The target is the G/U mismatch-specific uracil-DNA glycosylase from Bacteroides.

Target sequence: MITCFSPIVDKDTTRIVVGTMPSVDSLRFGEYYGNSRNQFWKILFAVFEGGRVPADYEDKVATAHRHGVGLWDILASCKREGSLDSNIKEESLNDFPALLKEHPNVKILIFNGQNSYKYFMKAYGQLPGIEYRVMPSTSPANAMKNFEAKQKEWEVALLS

Starting minibinder sequence: MTRAELEREFARLVRERFGPDTEEFVVRATFALFLAANPRVMEDGDPVATIEEFLRFQKEDGN

This is the structural model for those sequences.
């Protein structure tokens, strides 16, 4: 049995941070942005909480919820139960239209890097009533911008 | 190569890159992501090269 990586979202979520797919470390730990070198949590806490990142994943998730920030990825880590083994491309995508229908307070998708934006646009294009914001990737491979520059761009997307 | 051969080679390379003790559920979930990102891999002339490029992406750009 393969476990799907569930979205972080609730009734108060107003914006969802969208990645391309979980890393091996994130799958191993069952944690969004579980690679310790990924700067996502550091940025989130710098923007909302004065910079200190708690060690406990549950506290990180609670903070995202408290500030109306959801998390999901475009590519699903598993097949949905009951799906036919057919066109892998269609069955391998997390169903953003369905999630957004169920969470009508979500008005903004924040793409963590150009790759997640490109994948999303290919799969879904512009969804009505949803604003798209593309941010510099928080992954350790993004050496083009220092932390302070990334934090500044992310702050605009997370607060405005 | 066959789908089964691809999956076995993928599993071998994942464990080579991320540790021989990488859990089976992680390997299978990562393979599902690989196929999602590379839907035409069985039509390519060099599937092993496609695996290597994907695993480099996983190490560098995955969340």
């Amino acid at each position: 049995m393969i476990t799907c990586f569930s979205p972080i979202v609730d009734k108060d979520t107003t914006r969802i941070v969208v990645g391309t797919m979980p890393s091996v470390d994130s799958l191993r730990f069952g944690e969004y942005y579980g690679n310790s070198r990924n700067q996502f949590w550091k940025i989130l806490f710098a923007v909302f909480e004065g910079g200190r990142v708690p060690a406990d994943y549950e506290d990180k998730v609670a903070t995202a919820h408290r500030h109306g920030v959801g998390l999901w990825d475009i590519l699903a880590s598993c097949k949905r139960e009951g799906s036919l083994d057919s066109n892998i491309k269609e069955e391998s995508l997390n169903d953003f239209p369905a999630l957004l229908k169920e969470h009508p307070n979500v008005k903004i998708l924040i793409f963590n890097g150009q790759n997640s934006y490109k994948y999303f646009m290919k799969a879904y294009g512009q969804l009505p009533g949803i604003e798209y914001r593309v941010m510099p990737s928080t992954s350790p491979a993004n050496a083009m911008k220092n932390f302070e520059a990334k934090q500044k761009e992310w702050e605009v997307a997370l607060l405005s | 190569m066959t789908r089964a051969e691809l999956e076995r080679e993928f599993a071998r390379l994942v464990r080579e890159r991320f540790g021989p003790d990488t859990e089976e559920f992680v390997v299978r979930a990562t393979f599902a992501l690989f196929l999602a990102a590379n839907p035409r891999v069985m039509e390519d002339g060099d599937p092993v090269a496609t695996i290597e490029e994907f695993l480099r992406f996983q190490k560098e750009d995955g969340n």

Every structure and every effect on binding here is a computational prediction, not a measurement.

## Position 60

What would you anticipate from changing the binder's glutamate 60 to tyrosine? Essentially no change in predicted binding. Both residues hydrogen-bond through their backbone to the target's Ser139, while packing against its Ala141 gives way to a backbone hydrogen bond. The side chain may matter little here, and the starting design remains the baseline.

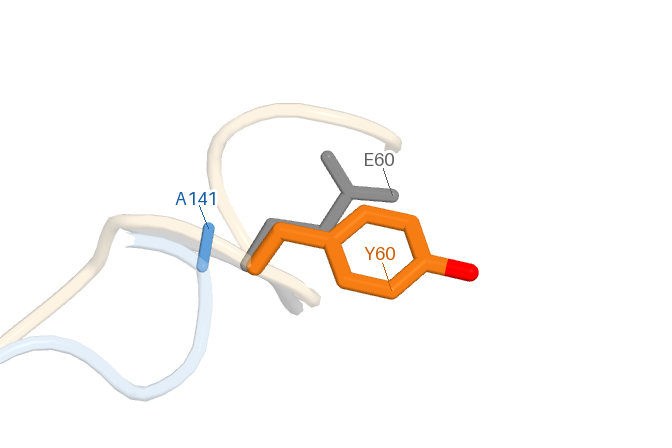
Glutamate 60 to tyrosine beside Ala141, with the old side chain gray, the new one orange and the target blue. Dashes in these pictures mark polar contacts in a single prediction; the description keeps to bonds found in a majority of the models.

## Positions 36 and 63

Is a variant with alanine 36 to glycine and asparagine 63 to glutamine an improvement? Yes, a predicted improvement, and both replacements enter the baseline. Position 36 only grazes the target either way. Gln63, one carbon longer, keeps the hydrogen bond to the target's Asp73, gains others to Ser23 and Ser26, and adds packing on Pro22 and Tyr32. That suggests a better fit, though neither replacement can be credited alone.

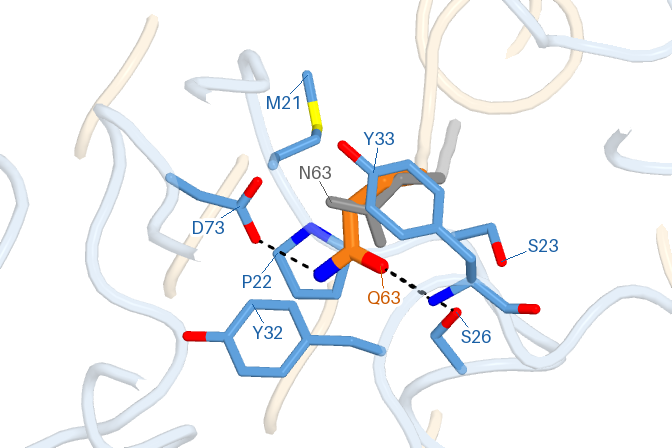
Asparagine 63 to glutamine among the target's Pro22, Ser23, Ser26, Tyr32 and Asp73.

## Positions 29 and 63

How would alanine 29 to tyrosine, with glutamine 63 to methionine, change the interaction? It is predicted to weaken greatly, leaving no reliable pose. Ala29 sits against the target's Leu27, where a ring may not fit, and methionine cannot reproduce Gln63's side-chain hydrogen bonds. Either could be responsible.

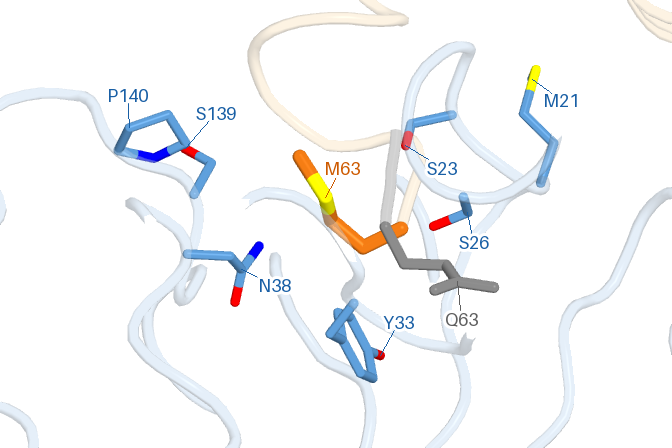
Glutamine 63 to methionine near the target's Met21, Ser26 and Tyr33.

## Position 58

How does glutamine 58 to tyrosine change affinity? It probably lowers it sharply, as the prediction cannot place this binder with confidence. Gln58, in the third helix, lies against the target's Met21 and Ser23 and hydrogen-bonds to its Pro22 backbone. A rigid ring may be too bulky there.

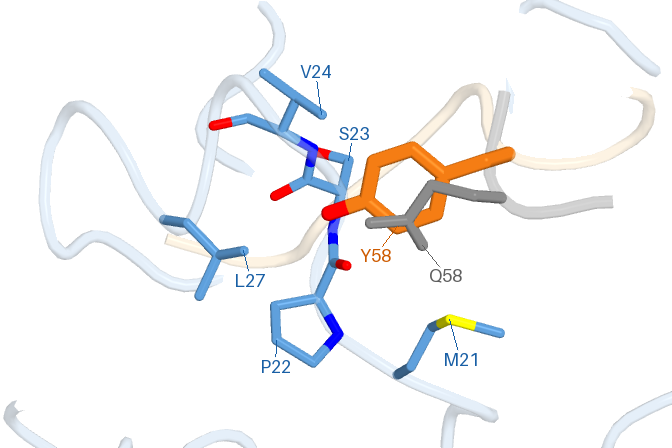
Glutamine 58 to tyrosine, laid onto the earlier pose, beside the target's Met21, Pro22 and Ser23.

## Position 23

Does the glutamate 23 to aspartate variant hold on more tightly? Seemingly not; its modelled grip loosens. Glu23, in a binder loop, packs and forms a salt bridge with the target's Arg28. Aspartate pairs with the target's Arg80 instead, and the pose shifts. New contacts, including a salt bridge from the binder's Arg3 to the target's Glu90, do not compensate. Since the charge is unchanged, reach appears to matter.

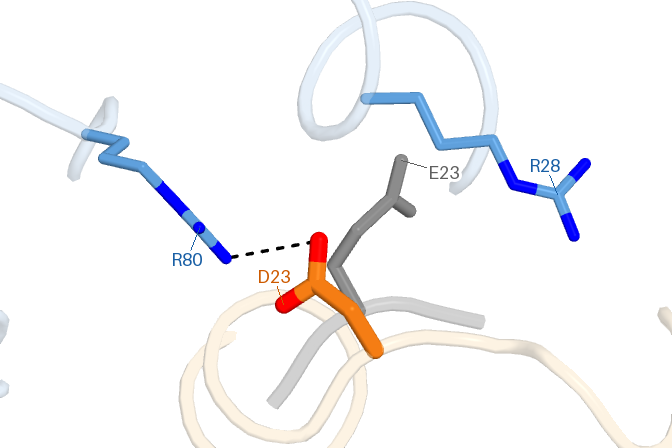
Glutamate 23 to aspartate with the target's Arg28 and Arg80.

## Position 35

Should we worry about changing leucine 35 to phenylalanine? Yes, binding is predicted to worsen. Leu35, in the second helix, rests on the target's Ile88, whereas phenylalanine merely brushes its Glu90. The larger side chain apparently gives up a hydrophobic contact without finding another.

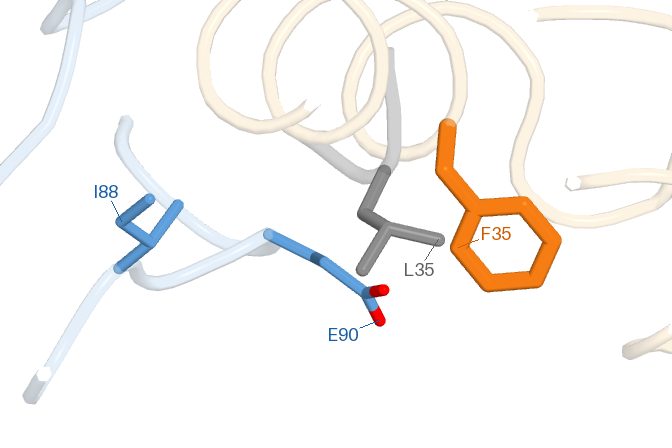
Leucine 35 to phenylalanine near the target's Ile88 and Glu90.

## Position 25

What would you expect from phenylalanine 25 to glutamine? A decline in predicted binding. Phe25 lies against the target's Arg28, while glutamine contacts its Ile2 instead, and the binder's Glu23 loses its salt bridge to that arginine. Perhaps the aromatic ring holds the arginine in place for pairing.

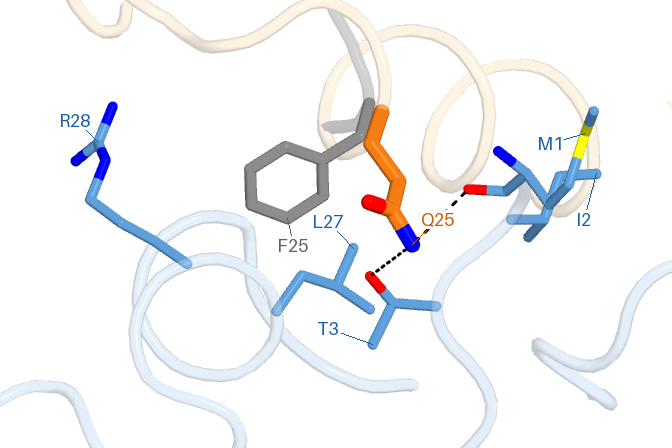
Phenylalanine 25 to glutamine near the target's Ile2 and Arg28.

## Position 58 again

Is glutamine 58 to methionine an improvement over the baseline? Yes, computed binding improves, and Met58 is carried forward. It gives up the hydrogen bond to the target's Pro22 but keeps contact with Met21 and Ser23 and reaches Val24. The binder's Ala37 and Gln63 also gain packing on the target's Leu75 and Met21, respectively. A flexible, nonpolar chain seems to fit this patch as tyrosine's ring cannot.

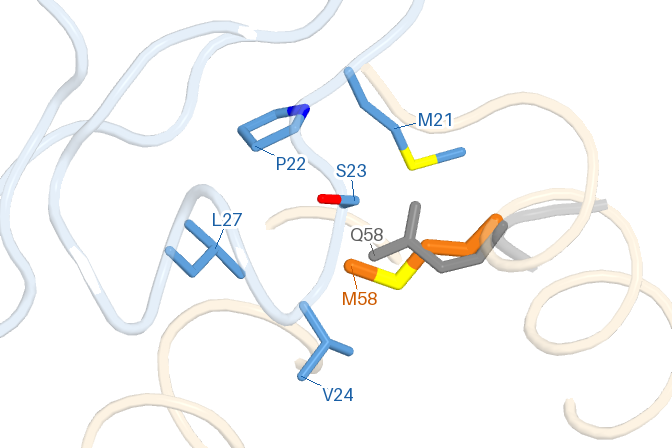
Glutamine 58 to methionine beside the target's Met21, Ser23 and Val24.

## Positions 36 and 37

How would glycine 36 to tryptophan, with alanine 37 to tyrosine, change the interaction? It is expected to weaken it. Trp36 now packs against the target's Ile88, Glu91 and Ser92, and Tyr37 keeps the target's Leu75 while adding Met21 and a hydrogen bond to Tyr119. However, the binder's Val26 leaves the target's Val24 and Leu27. Bulk at one end of the helix may lift the other.

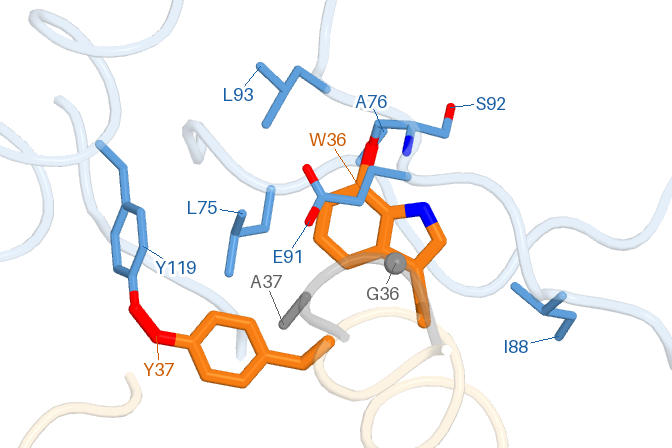
Glycine 36 to tryptophan and alanine 37 to tyrosine near the target's Leu75, Ile88, Ser92 and Tyr119.

## Position 61

How does aspartate 61 to lysine change affinity? It lowers predicted affinity considerably. Asp61 hydrogen-bonds to the target's Thr20 and Asn115; lysine trades both for a bond to its Met21 backbone, and packing is lost elsewhere. The site seems to suit a short hydrogen-bond acceptor better than a long, positively charged donor.

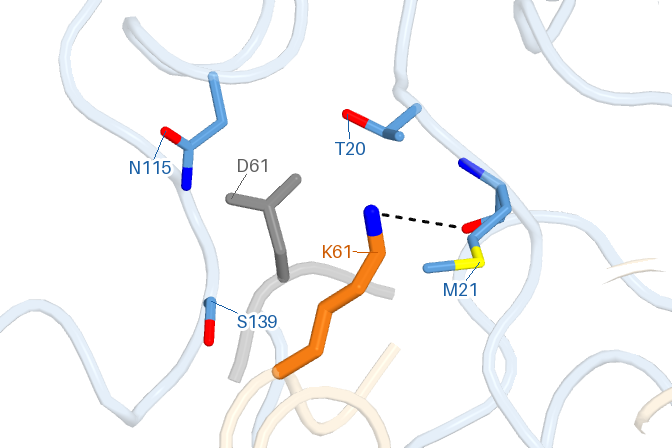
Aspartate 61 to lysine with the target's Thr20, Met21 and Asn115.

## Position 26

Does the valine 26 to isoleucine variant hold on more tightly? Seemingly yes, by prediction, and Ile26 joins the baseline. Both residues touch the target's Val24, Leu27 and Arg28, and the binder's Gln63 actually loses some contacts, so the contacts do not explain the gain. The extra carbon may fill the space more snugly.

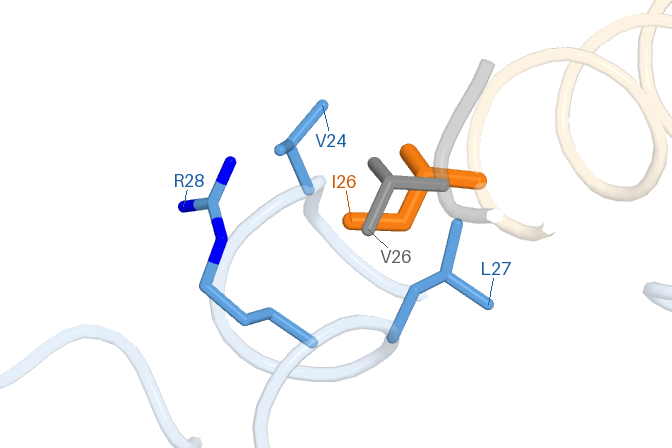
Valine 26 to isoleucine against the target's Val24, Leu27 and Arg28.

## Position 32

Should we worry about alanine 32 to leucine? No, it seems to leave modelled binding alone. Alanine hardly reaches the target, while leucine lies against its Ser77, Cys78 and Lys79. That gain may be offset as the binder's Ala37 leaves the target's Leu75 and the binder's Arg3 approaches the similarly charged Lys79. The baseline keeps Ala32.

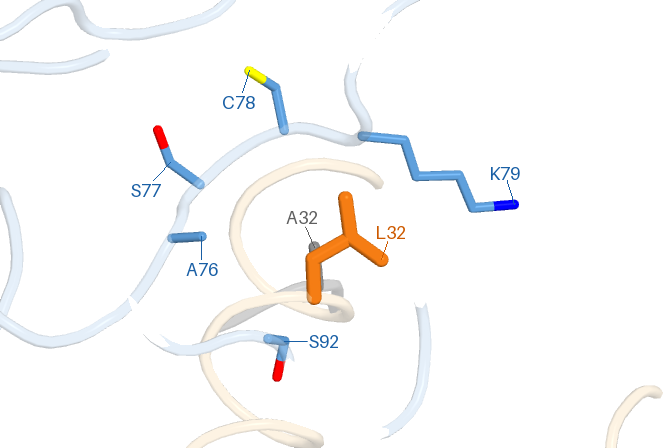
Alanine 32 to leucine beside the target's Ser77, Cys78 and Lys79.

## Positions 33 and 35

What would you anticipate from leucine 33 to asparagine together with leucine 35 to glycine? A steep predicted decline, with no dependable pose. Leu33 nestles among the target's Met21, Pro22, Leu75, Ala76 and Ser77, a largely nonpolar setting that probably disfavors an amide. Glycine removes the side chain that now touches the target's Glu90 and may destabilize the helix. Their shares cannot be separated.

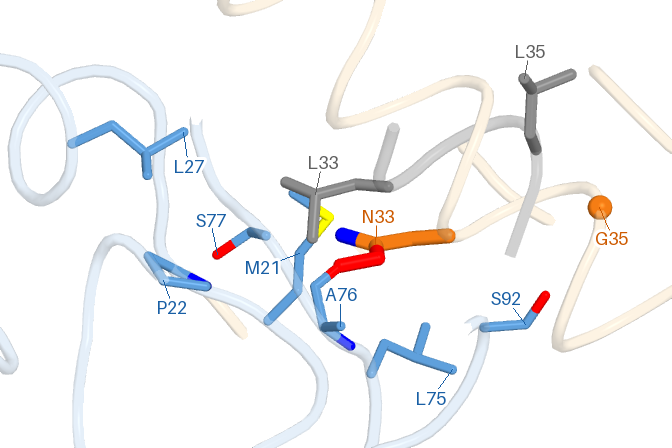
Leucine 33 to asparagine and leucine 35 to glycine near the target's Met21, Pro22 and Leu75.

## Position 54

Is phenylalanine 54 to methionine an improvement? No, it is predicted to be a large step backward. Both residues contact the target's Met21, though the binder's Phe57 loses its packing on the target's Tyr119. This hardly explains so large a drop; possibly the ring also braces the binder's helices.

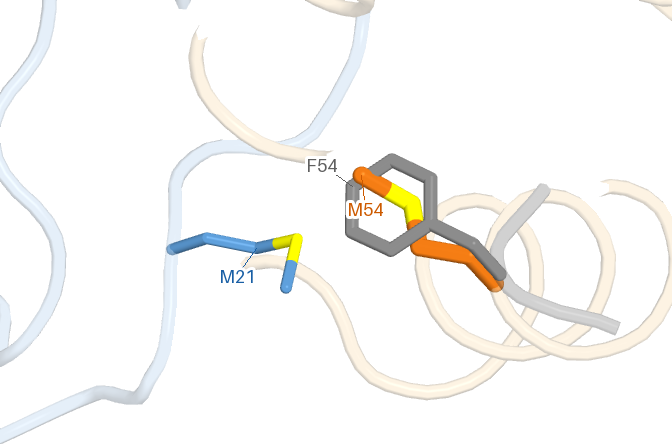
Phenylalanine 54 to methionine beside the target's Met21.

## Positions 35 and 60

How would leucine 35 to phenylalanine, with glutamate 60 to methionine, change the interaction? It would greatly weaken the computed interaction, and the pose becomes uncertain. In the baseline, Leu35 touches the target's Glu90, and Glu60's backbone bonds to the target's Ser139. Phe35 is unfavorable alone on an earlier baseline, so it plausibly contributes, but Met60 is untested alone.

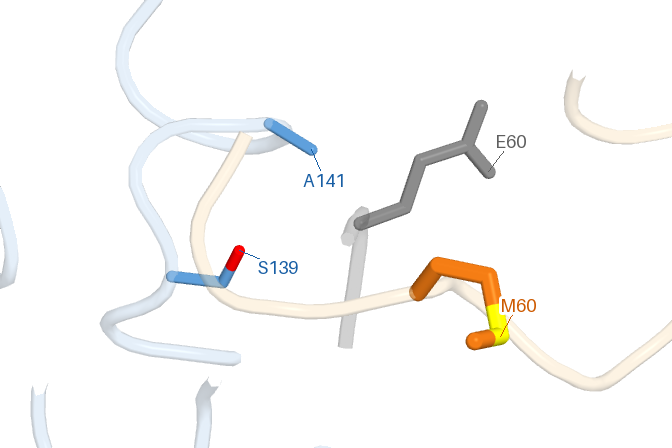
Glutamate 60 to methionine near the target's Ser139 and Ala141.

## Position 62

How does glycine 62 to lysine change affinity? It is expected to lower it sharply. Gly62 skims the target's Met21, Pro22, Ser23 and Asn38, while lysine only grazes its Ser139. The binder's Ile26, Ala37 and Phe57 all lose some packing, suggesting that the wider fit depends on glycine's small size or flexibility.

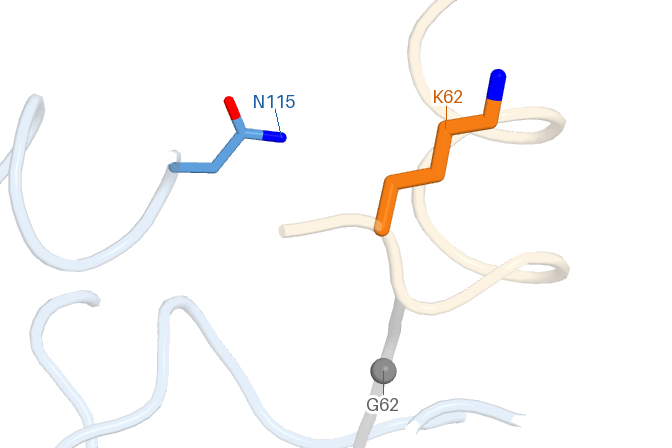
Glycine 62 to lysine near the target's Asn115, with the old binder laid onto the new pose.

## Position 63

Does the glutamine 63 to tyrosine variant hold on more tightly? Seemingly not; its predicted grip loosens. Tyrosine packs widely and still hydrogen-bonds to the target's Asp73, but loses the bonds to its Ser23 and Tyr33 backbone while gaining one to Gly34. Glutamine's particular hydrogen bonds may be worth more than added bulk.

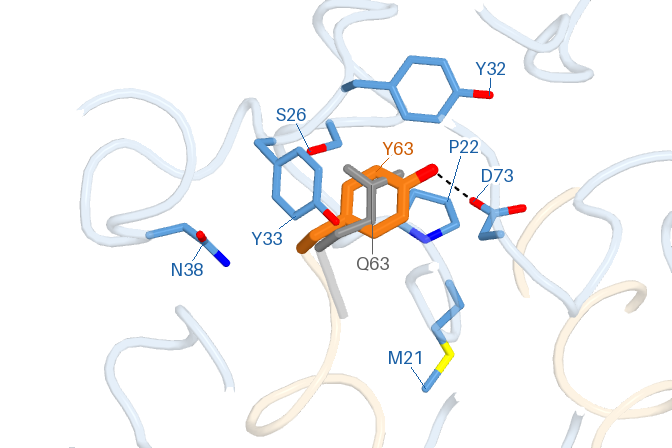
Glutamine 63 to tyrosine among the target's Met21, Tyr32, Tyr33 and Asp73.

## Positions 32 and 63

Should we worry about alanine 32 to threonine combined with glutamine 63 to leucine? Yes, binding is predicted to worsen greatly. Thr32 gains packing on the target's Ser77 and Cys78. Leu63 keeps backbone bonds to the target's Met21 and Ser26 but loses the hydrogen bonds to Ser23, Tyr33 and Asp73. That loss is a plausible cause, although threonine's part is not isolated.

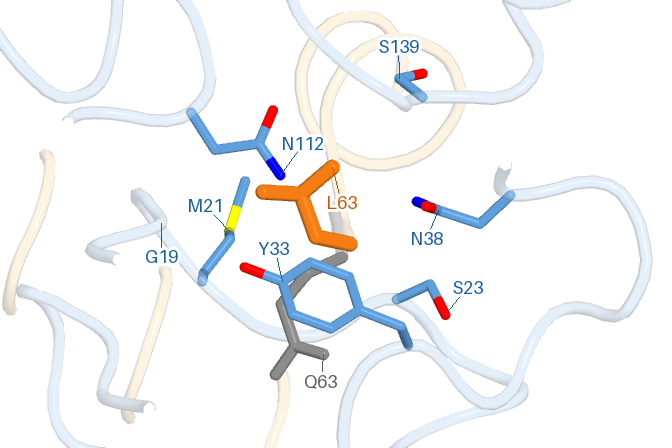
Glutamine 63 to leucine near the target's Gly19, Tyr33, Asn112 and Ser139.

## What the target wants

The best design overall carries valine 26 to isoleucine, alanine 36 to glycine, glutamine 58 to methionine and asparagine 63 to glutamine. Its predicted binding is far better than the starting design's.

Final sequence: MTRAELEREFARLVRERFGPDTEEFIVRATFALFLGANPRVMEDGDPVATIEEFLRFMKEDGQ

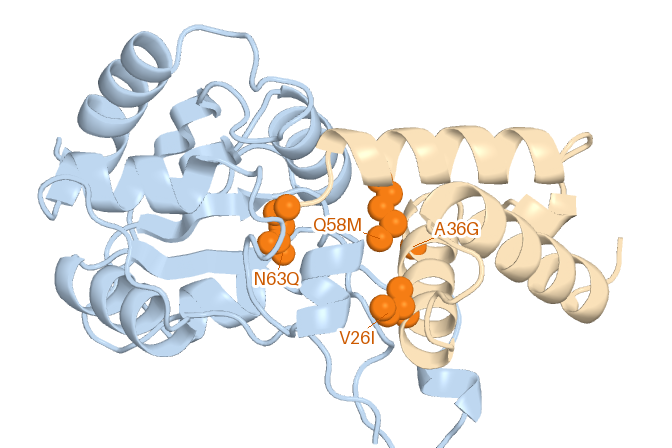
The final complex, with the target pale blue, the binder pale orange and side chains that differ from the start as orange spheres.

The predictions favor a hydrophobic cluster around the target's Met21, supplied by the binder's Leu33, aromatic Phe54 and Phe57, and flexible Met58. Nearby, they favor isoleucine at binder position 26 against the target's Val24 and Leu27, with Glu23 and Phe25 engaging the target's Arg28.

At the binder's tail, they favor precise polar contacts: Asp61 for the target's Thr20 and Asn115, glycine at 62, and Gln63 for the target's Asp73 and Tyr33 backbone. Binder positions 32 and 60 tolerate leucine and tyrosine, respectively, without benefit.

The predictions disfavor phenylalanine at 35, tyrosine at 58 or 63, paired large rings at 36 and 37, lysine at 61 or 62, a shorter acid at 23, and loss of the ring at 25 or 54. They reward modest adjustments of shape that preserve most existing contacts.